Student: The target is an ArsR/SmtB family metalloregulator transcription factor from the Bacillus cereus group.

Its sequence is: MTTTKTISIETYEEKAEMLKLMGHPVRLKMLQGLINGPKNVSTIQSELDLPQSTISQHLGKLKSAKIVSSDRKGLEIFYQVRSADVKSLVDVLL

The starting antibody Fv is: VH: EVQLVQSGAEVKKPGESLKISCKGSGYSFTRHKISWVRQMPGKGLEWMGFIKPSNSNINYAPSFQGQVTISADKSISTAYLQWSSLKASDTAMYYCARGGLNSLLGGLDSWGQGTLVTVSS VL: DIQMTQSPSSLSASVGDRVTITCRASQSIDSFLAWYQQKPGKAPKLLIYAADNLQSGVPSRFSGSGSGTDFTLTISSLQPEDFATYYCQQLWQYPWTFGQGTKVEIK

In silico complex, binder last:
């Protein structure tokens, strides 16, 4: 007889929000690039060829949802994927 | 049954070009990443890069970027590894290996038999 | 690049011994680690995926454990057919680097 743990509604809400925030073409491409390792904003901008203000808005959404995190290294800020689930989803999709 | 069948052994001279192949069968070829792995004589395994045939997403290990070309032909379920100008230091066994649908979690779950490439003058 | 360091580089053990091989990552790789066995003249074979999941068809004497930076492959009762070189590989971040290998010899 197996014991199953009931998944909380909060967990469903959390995962749904993660998927909602991933559900944008720019953010998906951004996450794919970050799977390769930490990148600063200028690298992300050059890879996506988008205005810095647009890049910052998308990174802000991902950071506030804790999908990515940032670290300061000297004068630069590097972003990296924080969530193992996000890495796995991007690997499956792309 | 998942199978990866590689092209046969090659004996080449420095400066010659070479393209070796890896044919997949028994699974949905385009949905899985195919990696190439080098093993120099008496040495360990080195991941060279992968291709995902469905979207041509290619990633090279930095030491192999610009040194080889990874490609695939979806119509014949075949991946390729190619050199434009071989060096003696390219002498090695080359494996192709399939990633699972979630390759980050499932690892390289099926391997070809290897292709021995010998480059000598 | 994430460096993977295996210990020991080689070992000799008797049939029936418990064998432990370790793999240390230069940074956290969560559980995105695989273990492979390679016998002389043969392609590598996947043993363990996602740190502690036994691949189908692999004998139950093989097990994996660990997360973060420190990982272990254990062979609970070494058999003569386990003479091989064992590799770990991280799949957290490109390039998907291998450890340098651990050669296991049967006494």
């Amino acid at each position: 007889m197996t014991t199953t743990k009931t998944i909380s509604i909060e967990t469903y809400e959390e995962k749904a929000e993660m998927l909602k925030l991933m559900g944008h073409p720019v953010r998906l491409k951004m996450l794919q690039g970050l799977i390769n390792g930490p990148k600063n904003v200028s690298t992300i901008q050059s890879e996506l060829d988008l205005p810095q203000s647009t890049i910052s808005q998308h990174l802000g959404k991902l950071k506030s949802a804790k999908i990515v995190s940032s670290d300061r290294k000297g004068l630069e800020i590097f972003y990296q994927v924080r969530s193992a689930d996000v890495k796995s989803l991007v690997d499956v999709l792309l | 049954e998942v199978q990866l069948v590689q092209s046969g052994a090659e004996v080449k001279k420095p400066g010659e070009s070479l393209k070796i192949s890896c044919k997949g069968s028994g699974y949905s070829f385009t949905r899985h990443k195919i990696s190439w792995v080098r093993q120099m004589p008496g040495k360990g395994l080195e991941w060279m890069g992968f291709i995902k045939p469905s979207n041509s997403n290619i990633n090279y290990a930095p030491s192999f970027q610009g040194q080889v070309t990874i490609s695939a032909d979806k119509s014949i379920s075949t991946a390729y590894l190619q050199w434009s100008s071989l060096k003696a230091s390219d002498t090695a066994m080359y494996y192709c290996a399939r990633g699972g649908l979630n390759s980050l979690l499932g690892g390289l779950d099926s391997w070809g038999q290897g292709t021995l490439v010998t480059v000598s003058s | 690049d994430i460096q993977m360091t295996q210990s020991p580089s080689s070992l000799s053990a008797s049939v029936g011994d418990r064998v432990t091989i370790t793999c240390r990552a230069s940074q956290s790789i969560d559980s995105f680690l695989a273990w492979y066995q390679q016998k002389p003249g043969k392609a590598p074979k996947l043993l363990i995926y996602a740190a502690d999941n036994l691949q189908s068809g692999v004998p139950s004497r093989f097990s994996g454990s660990g997360s973060g930076t420190d990982f272990t492959l254990t062979i609970s009762s070494l058999q003569p057919e386990d003479f091989a070189t064992y590799y770990c590989q991280q799949l957290w971040q490109y390039p998907w680097t291998f450890g340098q290998g651990t050669k296991v010899e049967i006494k």

Tutor: All structures and outcomes here come from computed predictions, not from measurements of binding.

Student: Numbering each chain sequentially, with H: for heavy, L: for light and no prefix for the target, what does L:Asp30→Leu do?

Tutor: The modelled interface deteriorates sharply. The CDR-L1 aspartate only grazes target Ala84, yet with leucine the antibody has no reliable placement. So slight a contact doesn't explain the loss.

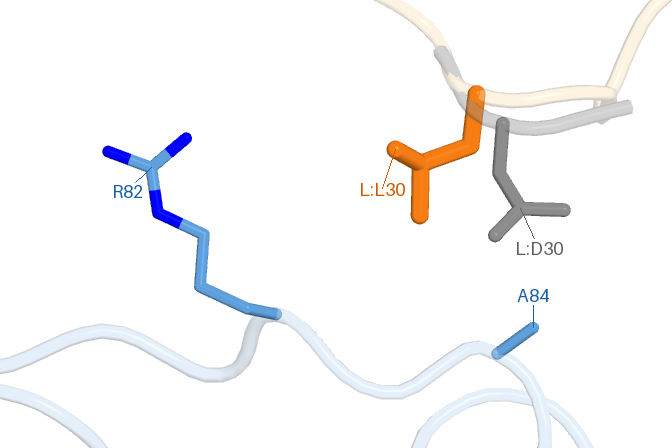
L:Asp30→Leu near target Arg82 and Ala84, with the old side chain gray, the new one orange and target residues blue. Here and below, any dashes link polar atoms that lie close in one sampled model; the text goes by what most predictions agree on, which may be fewer bonds.

Student: What about H:Ser103→Trp, L:Trp92→Phe and L:Tyr94→Phe together?

Tutor: The interface deteriorates greatly, leaving no dependable model of the complex. In the baseline, H:Ser103 in CDR-H3 hydrogen-bonds to target Asp91, while in CDR-L3, L:Trp92 rests against Ala84 and Lys87, and L:Tyr94 against Ile35 and Asn36. Crowding or lost polar groups could matter, but the edits aren't separated.

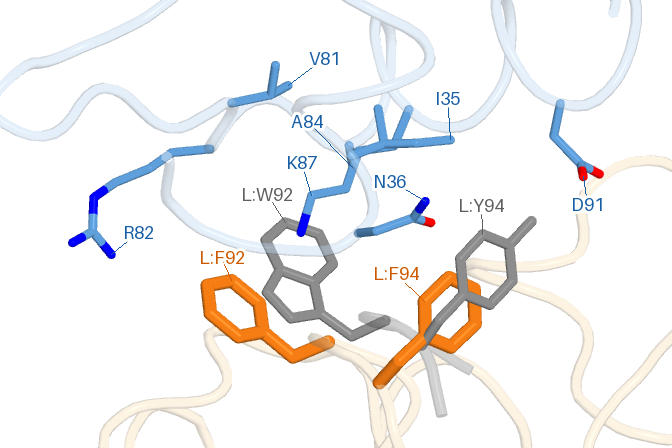
L:Trp92→Phe and L:Tyr94→Phe, with target Ile35, Asn36, Ala84 and Lys87.

Student: And L:Trp92→Gln alone?

Tutor: Again there is a large deterioration, with no trustworthy pose. Glutamine could in principle keep the backbone hydrogen bond to target Lys87, so the likelier loss is the broad indole ring covering Ala84 and Lys87.

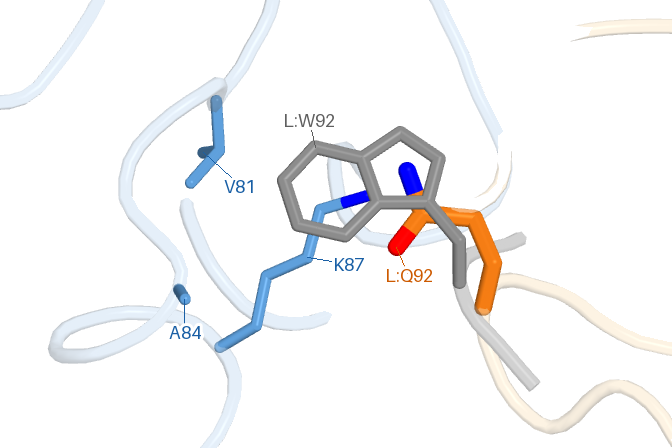
L:Trp92→Gln beside target Val81, Ala84 and Lys87.

Student: How does the mutant with H:Leu101→Tyr, H:Ser103→Leu and H:Leu105→Phe fare?

Tutor: Its interface deteriorates severely, and its placement is uncertain. The original CDR-H3 leucines only skim the target, H:Leu101 at Asp91 and Val92, and H:Leu105 at Ser88. Enlarging them while removing the serine hydroxyl may overfill the loop's space against the helix.

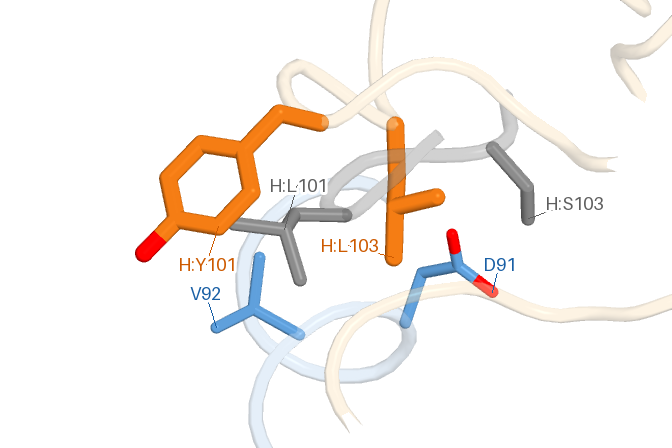
H:Ser103→Leu and H:Leu101→Tyr near target Asp91 and Val92.

Student: What happens with only H:Ser103→Leu?

Tutor: The modelled interface deteriorates, though less. Leucine trades serine's backbone and side-chain hydrogen bonds to target Asp91 for packing against Ser88 and Val92, and H:Asn102 stops packing against Ser88. Nonpolar contact apparently doesn't repay those bonds. The starting design remains the baseline.

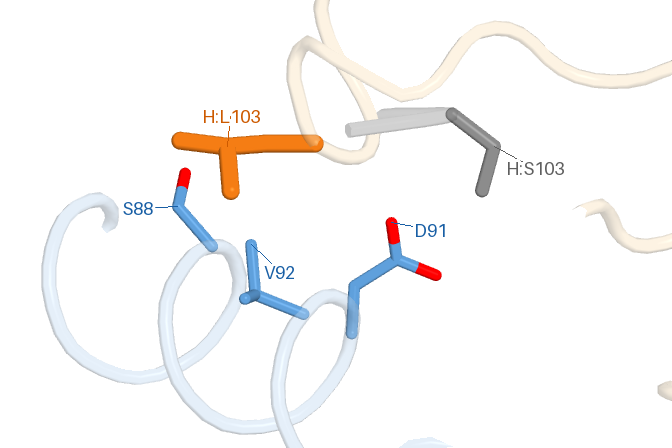
H:Ser103→Leu with target Ser88, Asp91 and Val92, the old binder superimposed on the new pose.

Student: What comes of combining H:Ser103→Thr, H:Leu105→Arg and L:Gln93→Asn?

Tutor: The modelled interface improves, and this mutant becomes the baseline. Where L:Gln93 lay against target Gly37, the shorter asparagine meets Asn36 and hydrogen-bonds to Lys87. Threonine keeps only the backbone bond to Asp91, and arginine finds no consistent partner. L:Tyr94 gains a backbone bond to Asn36 but leaves Ile35, H:Asn59 loses its bond to Asn36, and H:Asn102 its packing against Ser88. The new CDR-L3 bonds may outweigh the losses, though no single edit can take the credit.

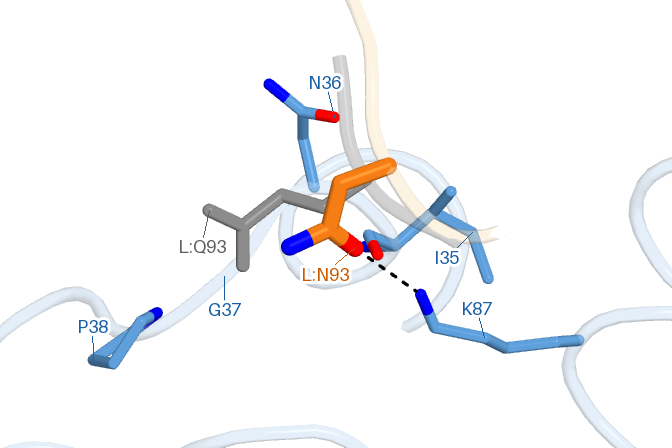
L:Gln93→Asn among target Asn36, Gly37 and Lys87.

Student: From there, what does L:Tyr94→Asn do?

Tutor: It improves the interface and is carried forward. Asparagine still nestles against target Asn36, with the hydrogen bond now running backbone to backbone, and L:Phe32 gains contact with Lys87. A smaller side chain may let the loop settle closer to the helix end.

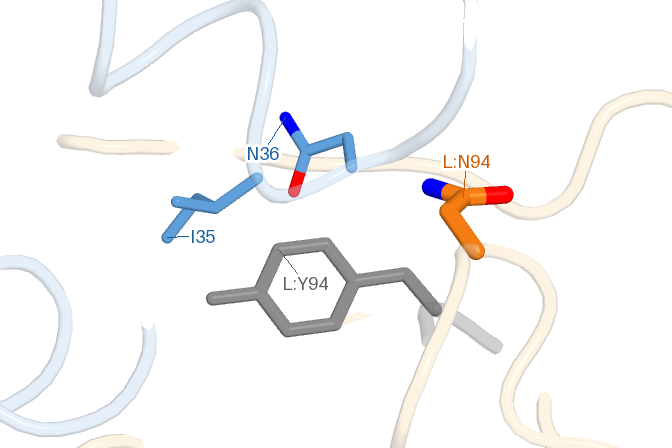
L:Tyr94→Asn next to target Ile35 and Asn36.

Student: How about H:Lys52→Tyr?

Tutor: With that edit the interface deteriorates. At this CDR-H2 position, both residues hydrogen-bond to the backbone of target Val92 and lean on Leu94, so the contacts offer no explanation. Lysine's positive charge may suit the target's C-terminal end better.

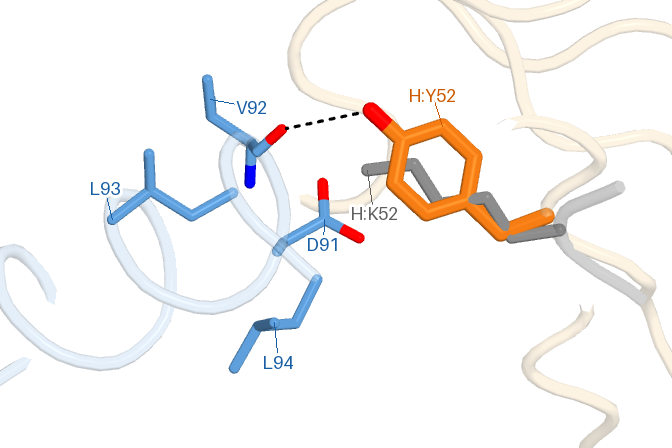
H:Lys52→Tyr beside target Asp91 through Leu94.

Student: And L:Asn93→Leu?

Tutor: A steep deterioration follows, and the complex can't be modelled with confidence. Asparagine fits against target Asn36 and Gly37 while bonding to Lys87. Leucine is similar in size but lacks the amide, which suggests that polarity matters here.

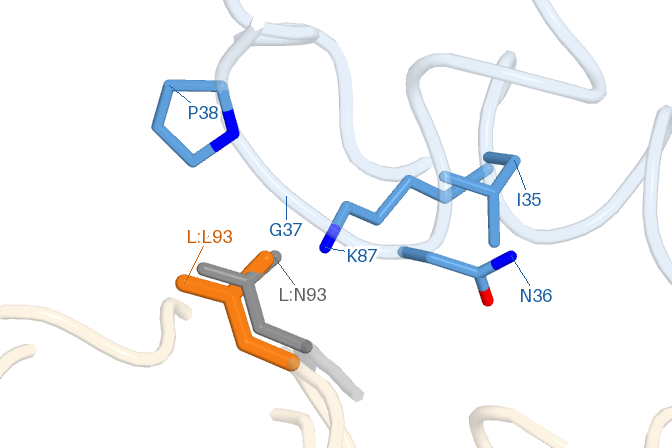
L:Asn93→Leu with target Asn36, Gly37 and Lys87.

Student: What if L:Asp30→Ser is paired with L:Asn93→Gln?

Tutor: The modelled interface deteriorates heavily. Serine, like aspartate, merely brushes target Ala84. Glutamine keeps Gly37 but gives up Asn36 and the bond to Lys87. Although the L:Leu91 backbone picks up Lys87, H:Thr103 and H:Leu104 lose their backbone bonds to Asp91, and H:Asn102 comes away from Val92. The longer amide may shift the antibody, but L:Asp30 is also sensitive to replacement, so either edit could be responsible.

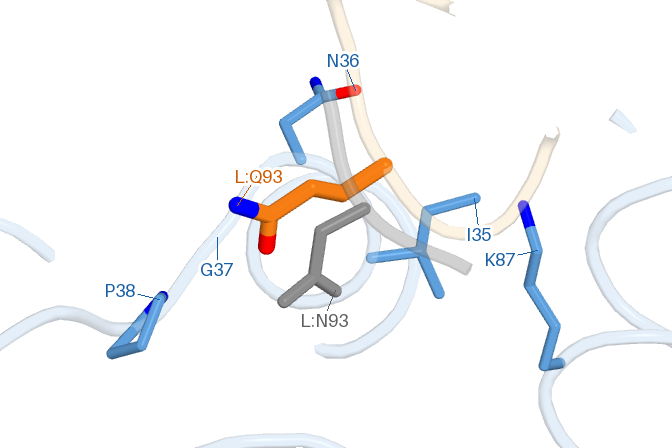
L:Asn93→Gln near target Asn36, Gly37 and Lys87.

Student: What about the reversions H:Thr103→Ser and H:Arg105→Leu?

Tutor: Together they make the interface deteriorate. Serine regains its side-chain bond to target Asp91, but H:Lys33 in CDR-H1 loses its bond to that residue's backbone. Arginine and leucine alike scarcely reach Ser88. At least one of the baseline pair evidently helps, perhaps by shaping the loop.

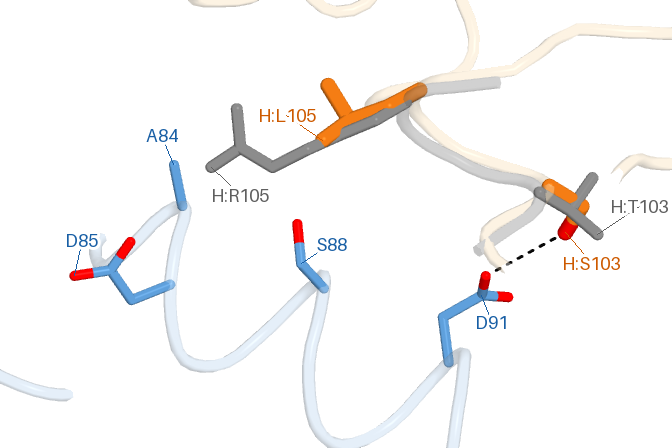
H:Thr103→Ser and H:Arg105→Leu along target Ala84, Asp85, Ser88 and Asp91.

Student: How do H:Asn102→His and H:Leu104→Asn turn out?

Tutor: The deterioration is large. Histidine hardly meets target Val92, against which H:Asn102 packed. H:Asn104 keeps the backbone bond to Asp91 but loses leucine's packing against Lys87 and Asp91. H:Lys33 and H:Asn57 lose bonds to the target backbone, and H:Lys52 switches its bond from Val92 to Leu94. Poorer CDR-H3 packing plausibly unsettles these neighbours, though neither edit is isolated.

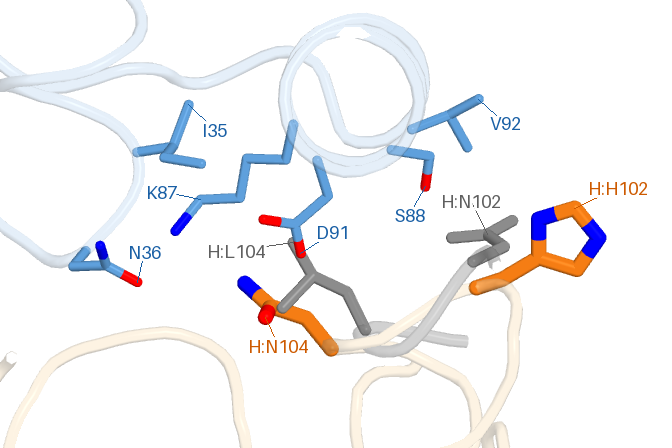
H:Leu104→Asn and H:Asn102→His with target Lys87, Ser88, Asp91 and Val92.

Student: And H:Asn55→Val with H:Leu104→Met?

Tutor: Here the modelled interface improves, so both enter the baseline. In CDR-H2, valine replaces a hydrogen bond to the backbone of target Leu94 with packing against that residue. Methionine preserves leucine's contacts with Lys87 and Asp91 and also reaches Ile35. Both add hydrophobic contact, a plausible source of the gain, but their shares are unknown.

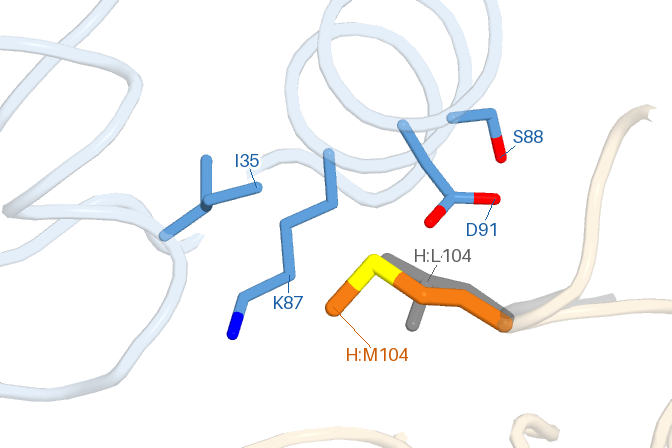
H:Leu104→Met among target Ile35, Lys87, Ser88 and Asp91.

Student: What follows from H:Asn57→His plus H:Arg105→Asp?

Tutor: The interface deteriorates drastically. Histidine retains the bond to target Leu94's backbone but only rests against Gln32, to which asparagine hydrogen-bonded. Aspartate loses arginine's faint contact with Ser88 and reverses the charge near Asp85 and Asp91. The lost bond, repulsion or both could be the cause.

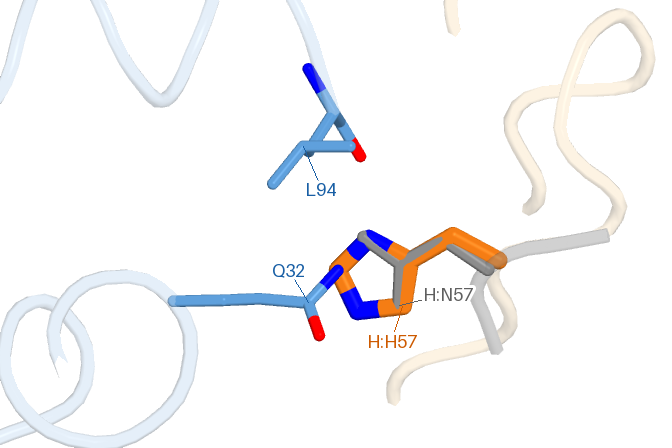
H:Asn57→His beside target Gln32 and Leu94.

Student: What does H:Arg31→Lys do?

Tutor: The modelled interface is essentially unchanged, and the baseline keeps arginine. Neither residue makes lasting contact with the target from this CDR-H1 position, and the charge is the same.

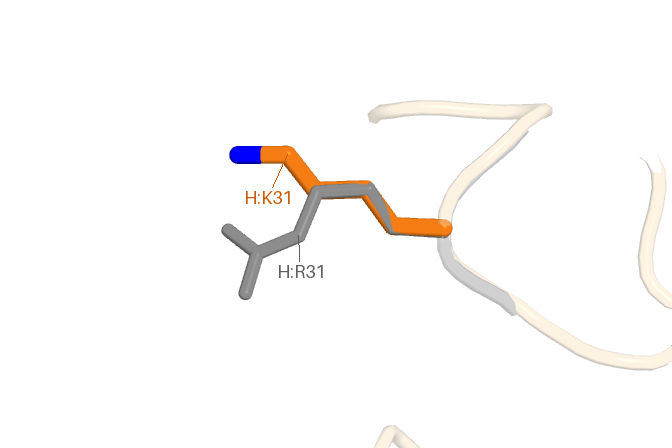
H:Arg31→Lys, with no target residue close enough to draw.

Student: Which design comes out best overall?

Tutor: The one carrying H:Asn55→Val, H:Ser103→Thr, H:Leu104→Met, H:Leu105→Arg, L:Gln93→Asn and L:Tyr94→Asn. Its interface is confidently predicted and greatly improved over the start.

Its sequence is: VH: EVQLVQSGAEVKKPGESLKISCKGSGYSFTRHKISWVRQMPGKGLEWMGFIKPSVSNINYAPSFQGQVTISADKSISTAYLQWSSLKASDTAMYYCARGGLNTMRGGLDSWGQGTLVTVSS VL: DIQMTQSPSSLSASVGDRVTITCRASQSIDSFLAWYQQKPGKAPKLLIYAADNLQSGVPSRFSGSGSGTDFTLTISSLQPEDFATYYCQQLWNNPWTFGQGTKVEIK

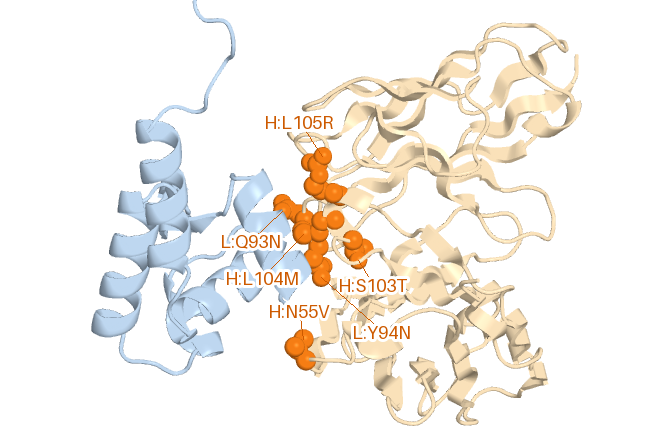
The whole final complex, with the target pale blue, the binder pale orange and side chains that differ from the start as orange spheres.

Student: So what does this target want from a binder?

Tutor: The predictions favor a grip on the target helix bearing Lys87 and Asp91. Asp91 takes a salt bridge from H:Lys33 and backbone bonds from H:Thr103 and H:Met104, the former small and polar, the latter long and hydrophobic enough to reach Ile35. H:Asn102 lies against Ser88 and Val92, while the aromatic L:Trp92 and L:Phe32 cover Ala84 and Lys87.

Around target Asn36, they favor the short amides of L:Asn93 and L:Asn94. At the C-terminus, they favor positive H:Lys52 and polar H:Asn57 bonding to the target backbone, with nonpolar H:Val55 against Leu94.

They disfavor leucine in place of H:Thr103, L:Asn93 or L:Asp30, glutamine for L:Trp92, and tyrosine for H:Lys52. Less certainly, since the evidence comes from combined edits, they argue against extra aromatic bulk in CDR-H3, a longer amide for L:Asn93, a short polar residue for H:Met104 and an acidic one for H:Arg105.